Substitutions in a minibinder against a DUF4123 domain-containing protein

The target was a DUF4123 domain-containing protein from Enterobacterales.

Target sequence, possibly a single domain of the protein: MVNENISFMNCAISIETRMQSYYNSPFSMSAEDREFLKDKQNQIRLIKAVSEYDLPVFVIGHDPECKNREIDNFVRHDSFILRLALLVLSVRLNIHNGTRAQSFYWMCSEEAVSFIERLDDMQTIDAIIRGELYFKPVRPLPELAEGDWSSIFGNDKPHMELAAYLQLRYEDWSN

Starting binder, 64 residues: RTIFERVYAQSETPEEMVENLKEALKDASEDELVQSQEDVFDFFDETGDKELVNKLQIVIAKAA

Predicted complex (target, then binder):
């Protein structure tokens, strides 16, 4: 999960802070998160924090209300969107393959899993651009950057509290 | 030349680049760490090498 978290965080930093004129970011972040991410020191602190913790930092959601959005053809050829699509395809592969499937299920809502399984490669790219698939940090980015998940979820069982949080998030998205 | 630019020029393999960056950052300032991160993101923009970029990012993060 650490490598996946770093890869998604790198895509988030690139799309949100280094790319010009993306009005339909696939990352569901607050204005405060976007402002936090503009500070280069905060980017380093985030990468450090997510490299030290083996639980999902982002969740993948499905929004069917976005299925009819028009796609800018320029965005289809964007290298960061293509890299993000490859990460989604890798998540799909890991959901069904081996001992890590549970943590990848926690990364995706049940609706997102069903949706991802139906897509080919081009449909995955288009779903990301439309916002039918979106990526949300499990906590505000300043909290993630603190690097001590026990301060977020308590001292004893931060992975258990994160798992319970992700379950509540999946219930919210289902509703 | 920045630290990353020197490391890139000196390295022949991805494994060398990771080790050379680790050594070069041992006494890096905060400004040098920030510049190294910007250079690694530029490298990601140009190459798309996700696996190598992740390793370089971990090196920078551990030096911070």

Nothing was measured at the bench, so all structures and effects on binding here are computed predictions.

The first mutant, Gln57Asp, ranked lower than the starting binder, which remained the incumbent, meaning the best design so far. Gln57, in the binder's helix 4, had rested against target Ile47, whereas the mutant could not be placed on the target with confidence. Aspartate is shorter than glutamine and charged, so it may have suited this hydrophobic neighbour poorly.

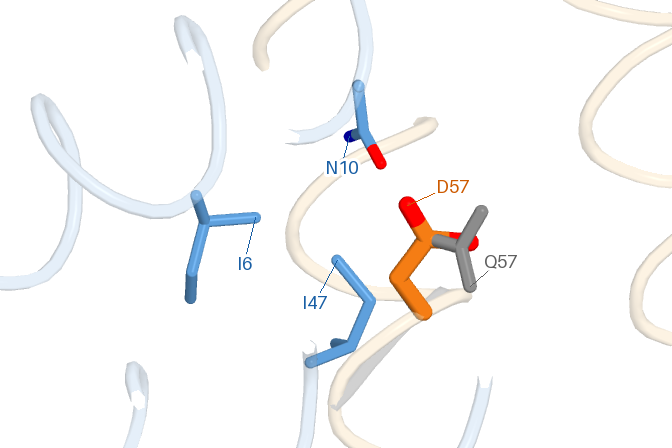
Gln57Asp overlaid on the incumbent's pose, with the old side chain in gray, the new one in orange and target Ile6, Asn10 and Ile47 in blue. In every panel, a dashed line is a polar contact in that particular model; the discussion ignores those that don't recur across predictions.

Gln37Ala, in the binder's helix 3, was predicted to be damaging. The glutamine had formed a hydrogen bond to target Gln43 and lain against target Ile44, and no reliable complex emerged without it. Alanine's methyl group cannot hydrogen-bond and has little reach, so both interactions were probably forfeited.

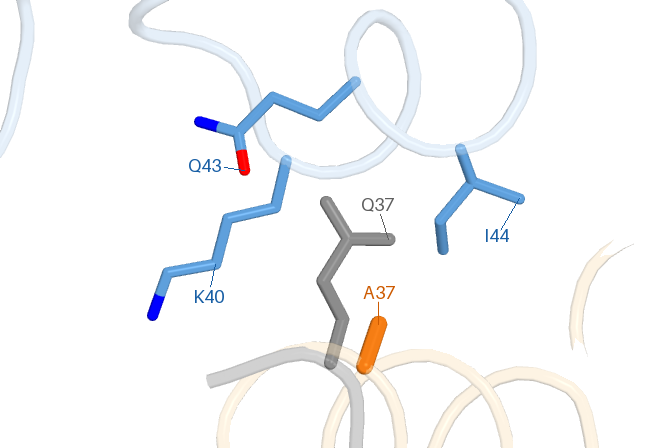
Gln37Ala beside target Lys40, Gln43 and Ile44.

The helix 4 substitution Asn54His ranked lower than the incumbent. Asn54 had touched target Ile6 while hydrogen-bonding to target Ser7, Asn10 and the backbone of Asn3. The mutant's position was uncertain, but a bulkier imidazole ring would plausibly struggle to satisfy partners arranged around a small amide.

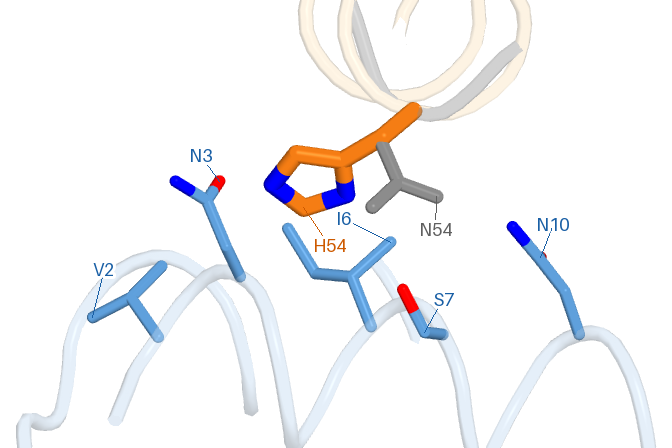
Asn54His superimposed on the incumbent's pose, with target Val2, Asn3, Ile6, Ser7 and Asn10.

With Glu30His, in helix 3, the design ranked lower. Glu30 had only grazed target Gln41, yet the mutant had no dependable placement. So marginal a contact did not explain the result.

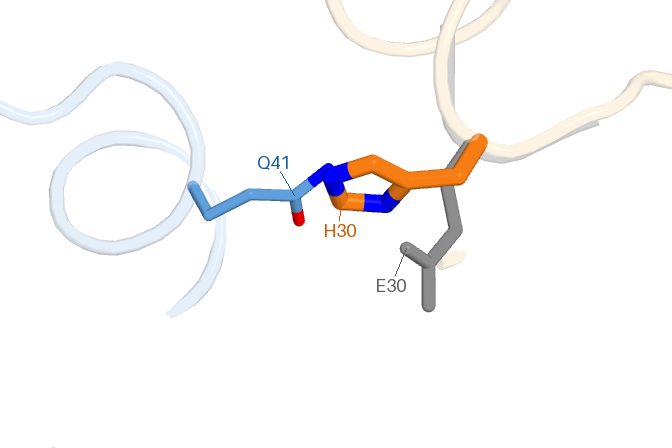
Glu30His overlaid on the incumbent's pose near target Gln41.

Gln57Leu was predicted to be damaging. Leucine might seem a natural partner for target Ile47, which the glutamine had contacted, but the mutant gave no trustworthy complex. This suggested that the position needed glutamine's polar tip or unbranched shape more than added hydrophobicity.

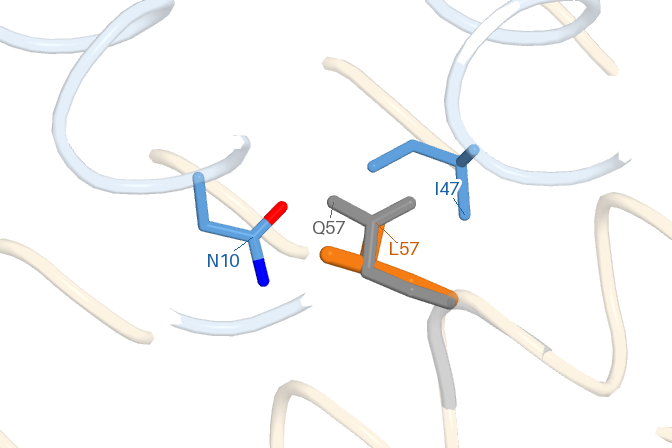
Gln57Leu set onto the incumbent's pose, with target Asn10 and Ile47.

The double mutant Glu38Trp/Lys50Val ranked lower, leaving the starting binder as the incumbent. In helix 3, Glu38 had made salt bridges with target Arg18 and Lys40, while in helix 4 Lys50 had leaned on target Leu87. The new contacts could not be assigned reliably. Tryptophan removed a charge that complemented two basic residues, and valine offered less reach than lysine, so either substitution or both could have been responsible.

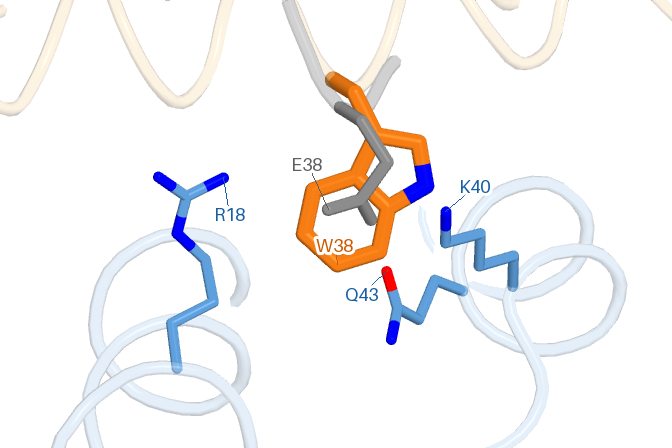
Glu38Trp with target Arg18, Lys40 and Gln43.

Phe44Leu, in helix 3, ranked far higher and became the incumbent. Phe44 had packed against target Phe80 and Arg83, with a backbone hydrogen bond to the arginine. Leu44 kept only the packing against Arg83, but the binder's neighbouring Asp45 gained a salt bridge to that same residue. The smaller side chain may have made room for the charges to pair, an example of how a residue can give up contacts of its own while the design improves.

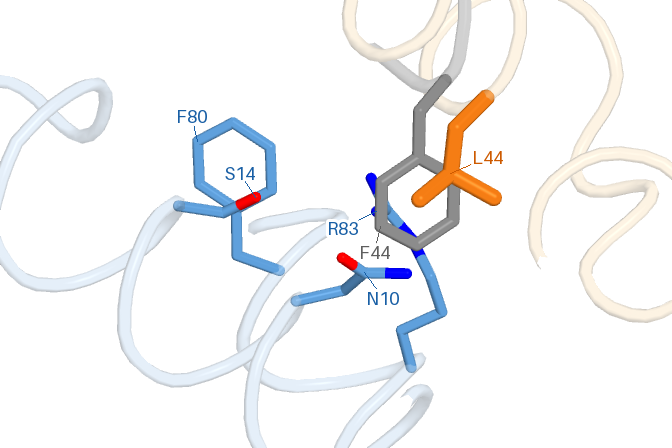
Phe44Leu among target Asn10, Ser14, Phe80 and Arg83.

Made on the Leu44 background, Gln57Val was predicted to be severely damaging. In this incumbent, Gln57 hydrogen-bonded to target Asn10 as well as touching target Ile47. The mutant's binding mode was unresolved. Valine is short, branched and nonpolar, so it presumably could not span the two partners, and it also tends to favor helices less than glutamine does.

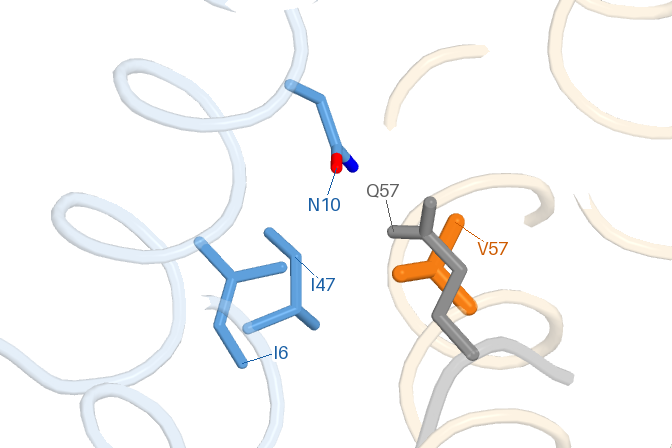
Gln57Val alongside target Ile6, Asn10 and Ile47.

Ala64Val, in the loop at the binder's C-terminus, ranked far lower. Alanine and valine alike made only glancing contact with target Ile44 and Lys48, so the contacts left this large drop unexplained.

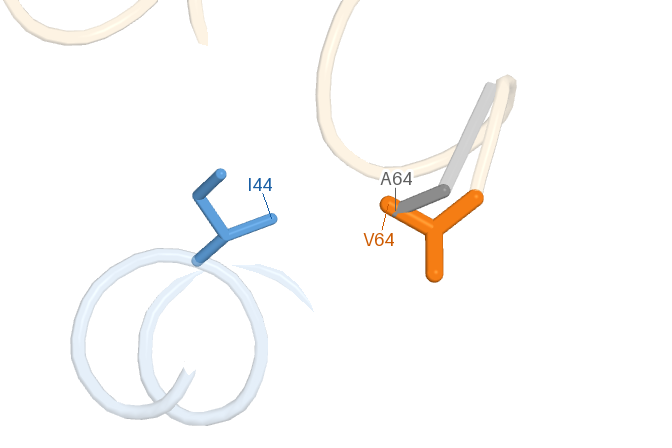
Ala64Val near target Ile44.

Glu30Asp/Phe41Leu, a pair in helix 3, was predicted to be advantageous, and both substitutions were carried forward. Glu30 had hydrogen-bonded to target Gln41 in the incumbent, whereas the shorter Asp30 scarcely reached it. Phe41 had covered target Asn10, Ile13 and Arg18, of which Leu41 retained only Arg18. Elsewhere, binder Gln37 gained a hydrogen bond to target Gln43 and binder Leu44 came against target Asn10, although binder Asn54 lost its hydrogen bond to Asn10. Removing the ring may have let helix 3 settle differently, but neither substitution could be credited alone.

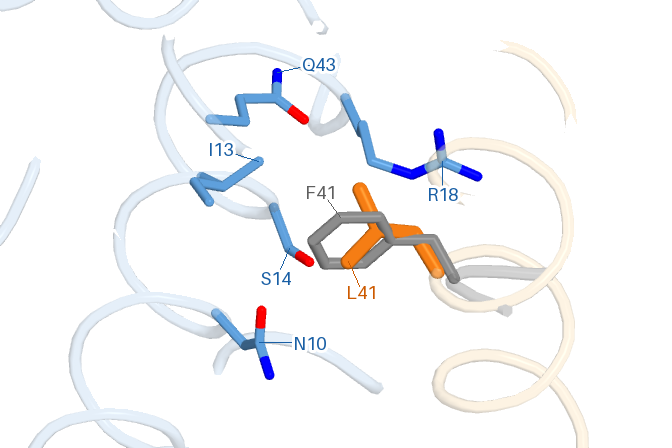
Phe41Leu surrounded by target Asn10, Ile13, Ser14, Arg18 and Gln43.

Asp42Leu/Ala61Lys ranked far lower than the new incumbent. Asp42 in helix 3 had formed a salt bridge with target Arg18, and Ala61 in helix 4 had nestled against target Ile47 and Lys48. No convincing arrangement was found for the mutant. Leucine could not keep the charge pair, and lysine may have brought crowding and repulsion beside target Lys48, but their effects were not separated.

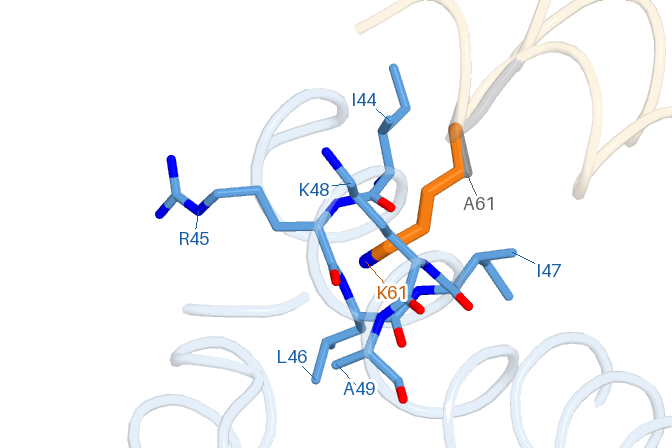
Ala61Lys overlaid on the incumbent's pose, with target Ile44, Arg45, Leu46, Ile47, Lys48 and Ala49.

Gln57Tyr was predicted to be strongly damaging. Where glutamine had linked target Asn10 and Ile47, the tyrosine mutant could not be positioned reliably. Tyrosine can hydrogen-bond, but its hydroxyl sits at the end of a large, rigid ring. Taken with aspartate, leucine and valine, this pointed to a need for a neutral, flexible, polar side chain of about glutamine's length.

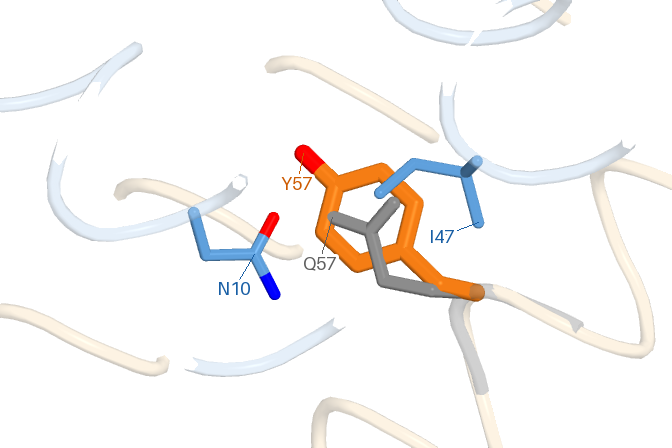
Gln57Tyr superimposed on the incumbent's pose beside target Asn10 and Ile47.

The helix 3 mutant Asp45Ile ranked far lower. Asp45 had formed salt bridges with target Arg18 and Arg83 while touching target Phe80, and with isoleucine the modelled complex became uncertain. A hydrophobic side chain might have suited the phenylalanine, but probably could not make up for losing a negative charge between the arginines.

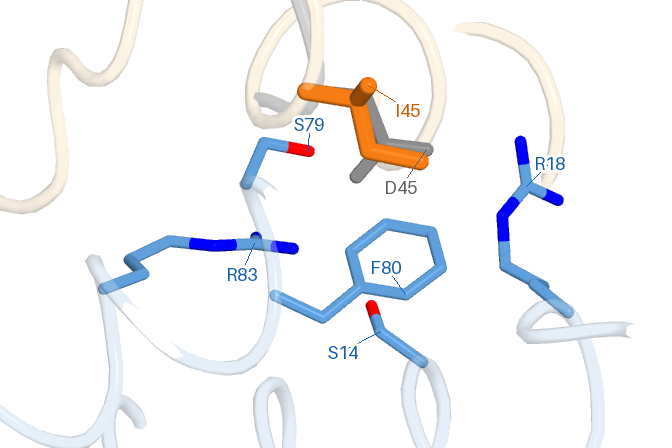
Asp45Ile set onto the incumbent's pose, with target Ser14, Arg18, Ser79, Phe80 and Arg83.

Leu41Met ranked higher and took over as the incumbent. Leucine had packed only against target Arg18, whereas methionine also reached target Asn10 and Ile13. In addition, binder Gln37 gained packing against target Gln43, and binder Asn54 recovered its hydrogen bond to target Asn10. Methionine's longer, unbranched chain seemed able to follow this surface without displacing neighbouring contacts.

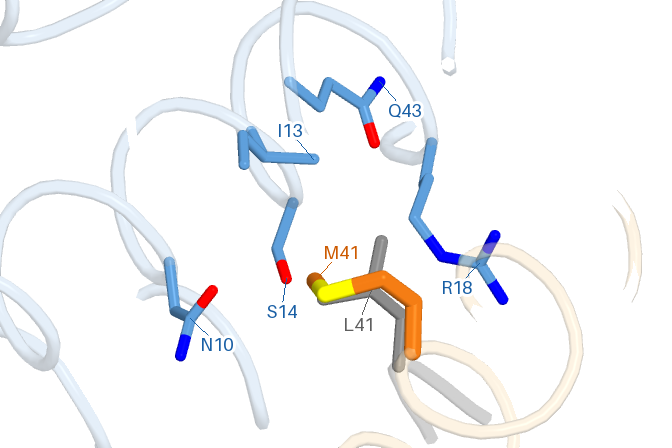
Leu41Met among target Asn10, Ile13, Ser14, Arg18 and Gln43.

Met41Gln was predicted to be highly damaging. Methionine had lain across target Asn10, Ile13 and Arg18, but the mutant had no well-defined placement. Because glutamine is similar in length and flexibility, polarity was the likely cause: an amide is costly to remove from water and press against a residue such as isoleucine.

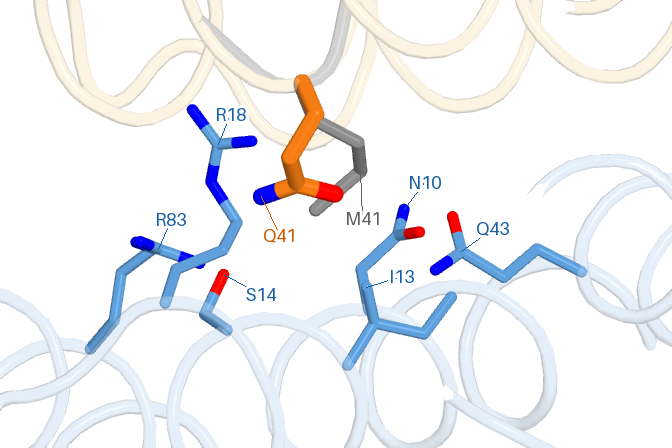
Met41Gln overlaid on the incumbent's pose, with target Asn10, Ile13, Ser14, Arg18, Gln43 and Arg83.

Met41Phe, which restored the starting residue, ranked far lower, so methionine stayed. Phenylalanine contacted target Asn10, Ile13 and Arg18 just as methionine had. The differences lay nearby, where binder Gln37 lost its packing against target Lys40 and Gln43, and binder Leu44 lost its packing against target Asn10. The rigid ring may have kept its own contacts at the expense of the fit along helix 3.

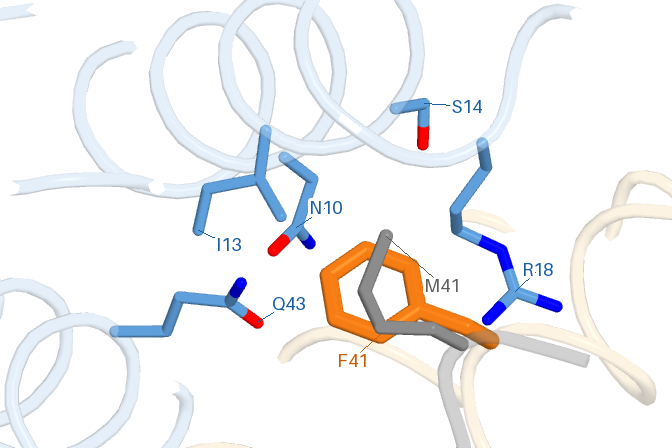
Met41Phe with target Asn10, Ile13, Ser14, Arg18 and Gln43.

The best design overall carried Glu30Asp/Phe41Met/Phe44Leu relative to the starting binder. It ranked far higher than the start, and its interface was predicted with confidence.

Its sequence was: RTIFERVYAQSETPEEMVENLKEALKDASDDELVQSQEDVMDFLDETGDKELVNKLQIVIAKAA

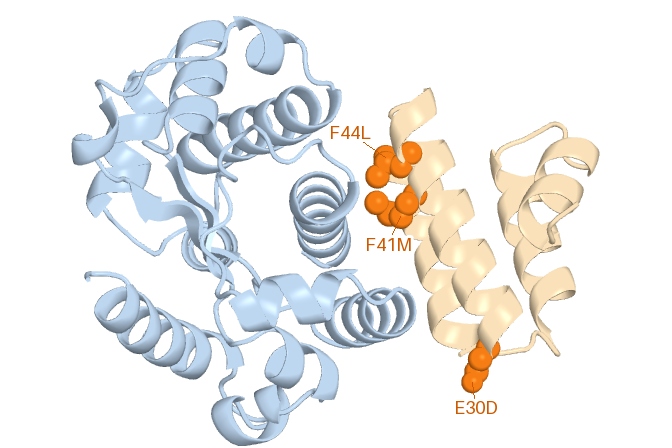
The whole final complex, with the target in pale blue, the binder in pale orange and the side chains that differ from the start as orange spheres.

Against this target, the predictions favored an interface carried by binder helices 3 and 4. On helix 3, they favored acidic residues facing the target's arginines, with Asp42 paired to Arg18 and Asp45 to both Arg18 and Arg83. The evidence was clearest for Asp45, because Asp42, like the nearby Glu38 against target Lys40, was changed only in a double mutant. Beside these charges, the preferred side chains were hydrophobic but not aromatic: methionine at position 41, across target Asn10, Ile13 and Arg18, and leucine at position 44, against target Asn10 and Arg83.

The predictions also favored keeping the binder's neutral amides, with Gln37 at target Gln43, Asn54 at target Asn3, Ser7 and Asn10, and Gln57 between target Asn10 and Ile47. A small residue at binder position 61, against target Ile47 and Lys48, looked prudent, although it was not tested alone. The choices predicted to be worth avoiding were phenylalanine at 41 or 44, polar glutamine at 41, hydrophobic replacement of the acids near target Arg18, and shortening or enlarging those amides. Even at the edge of the interface, histidine at binder position 30 and valine at 64 were disfavored, so sparse contact did not mean that a substitution would be tolerated.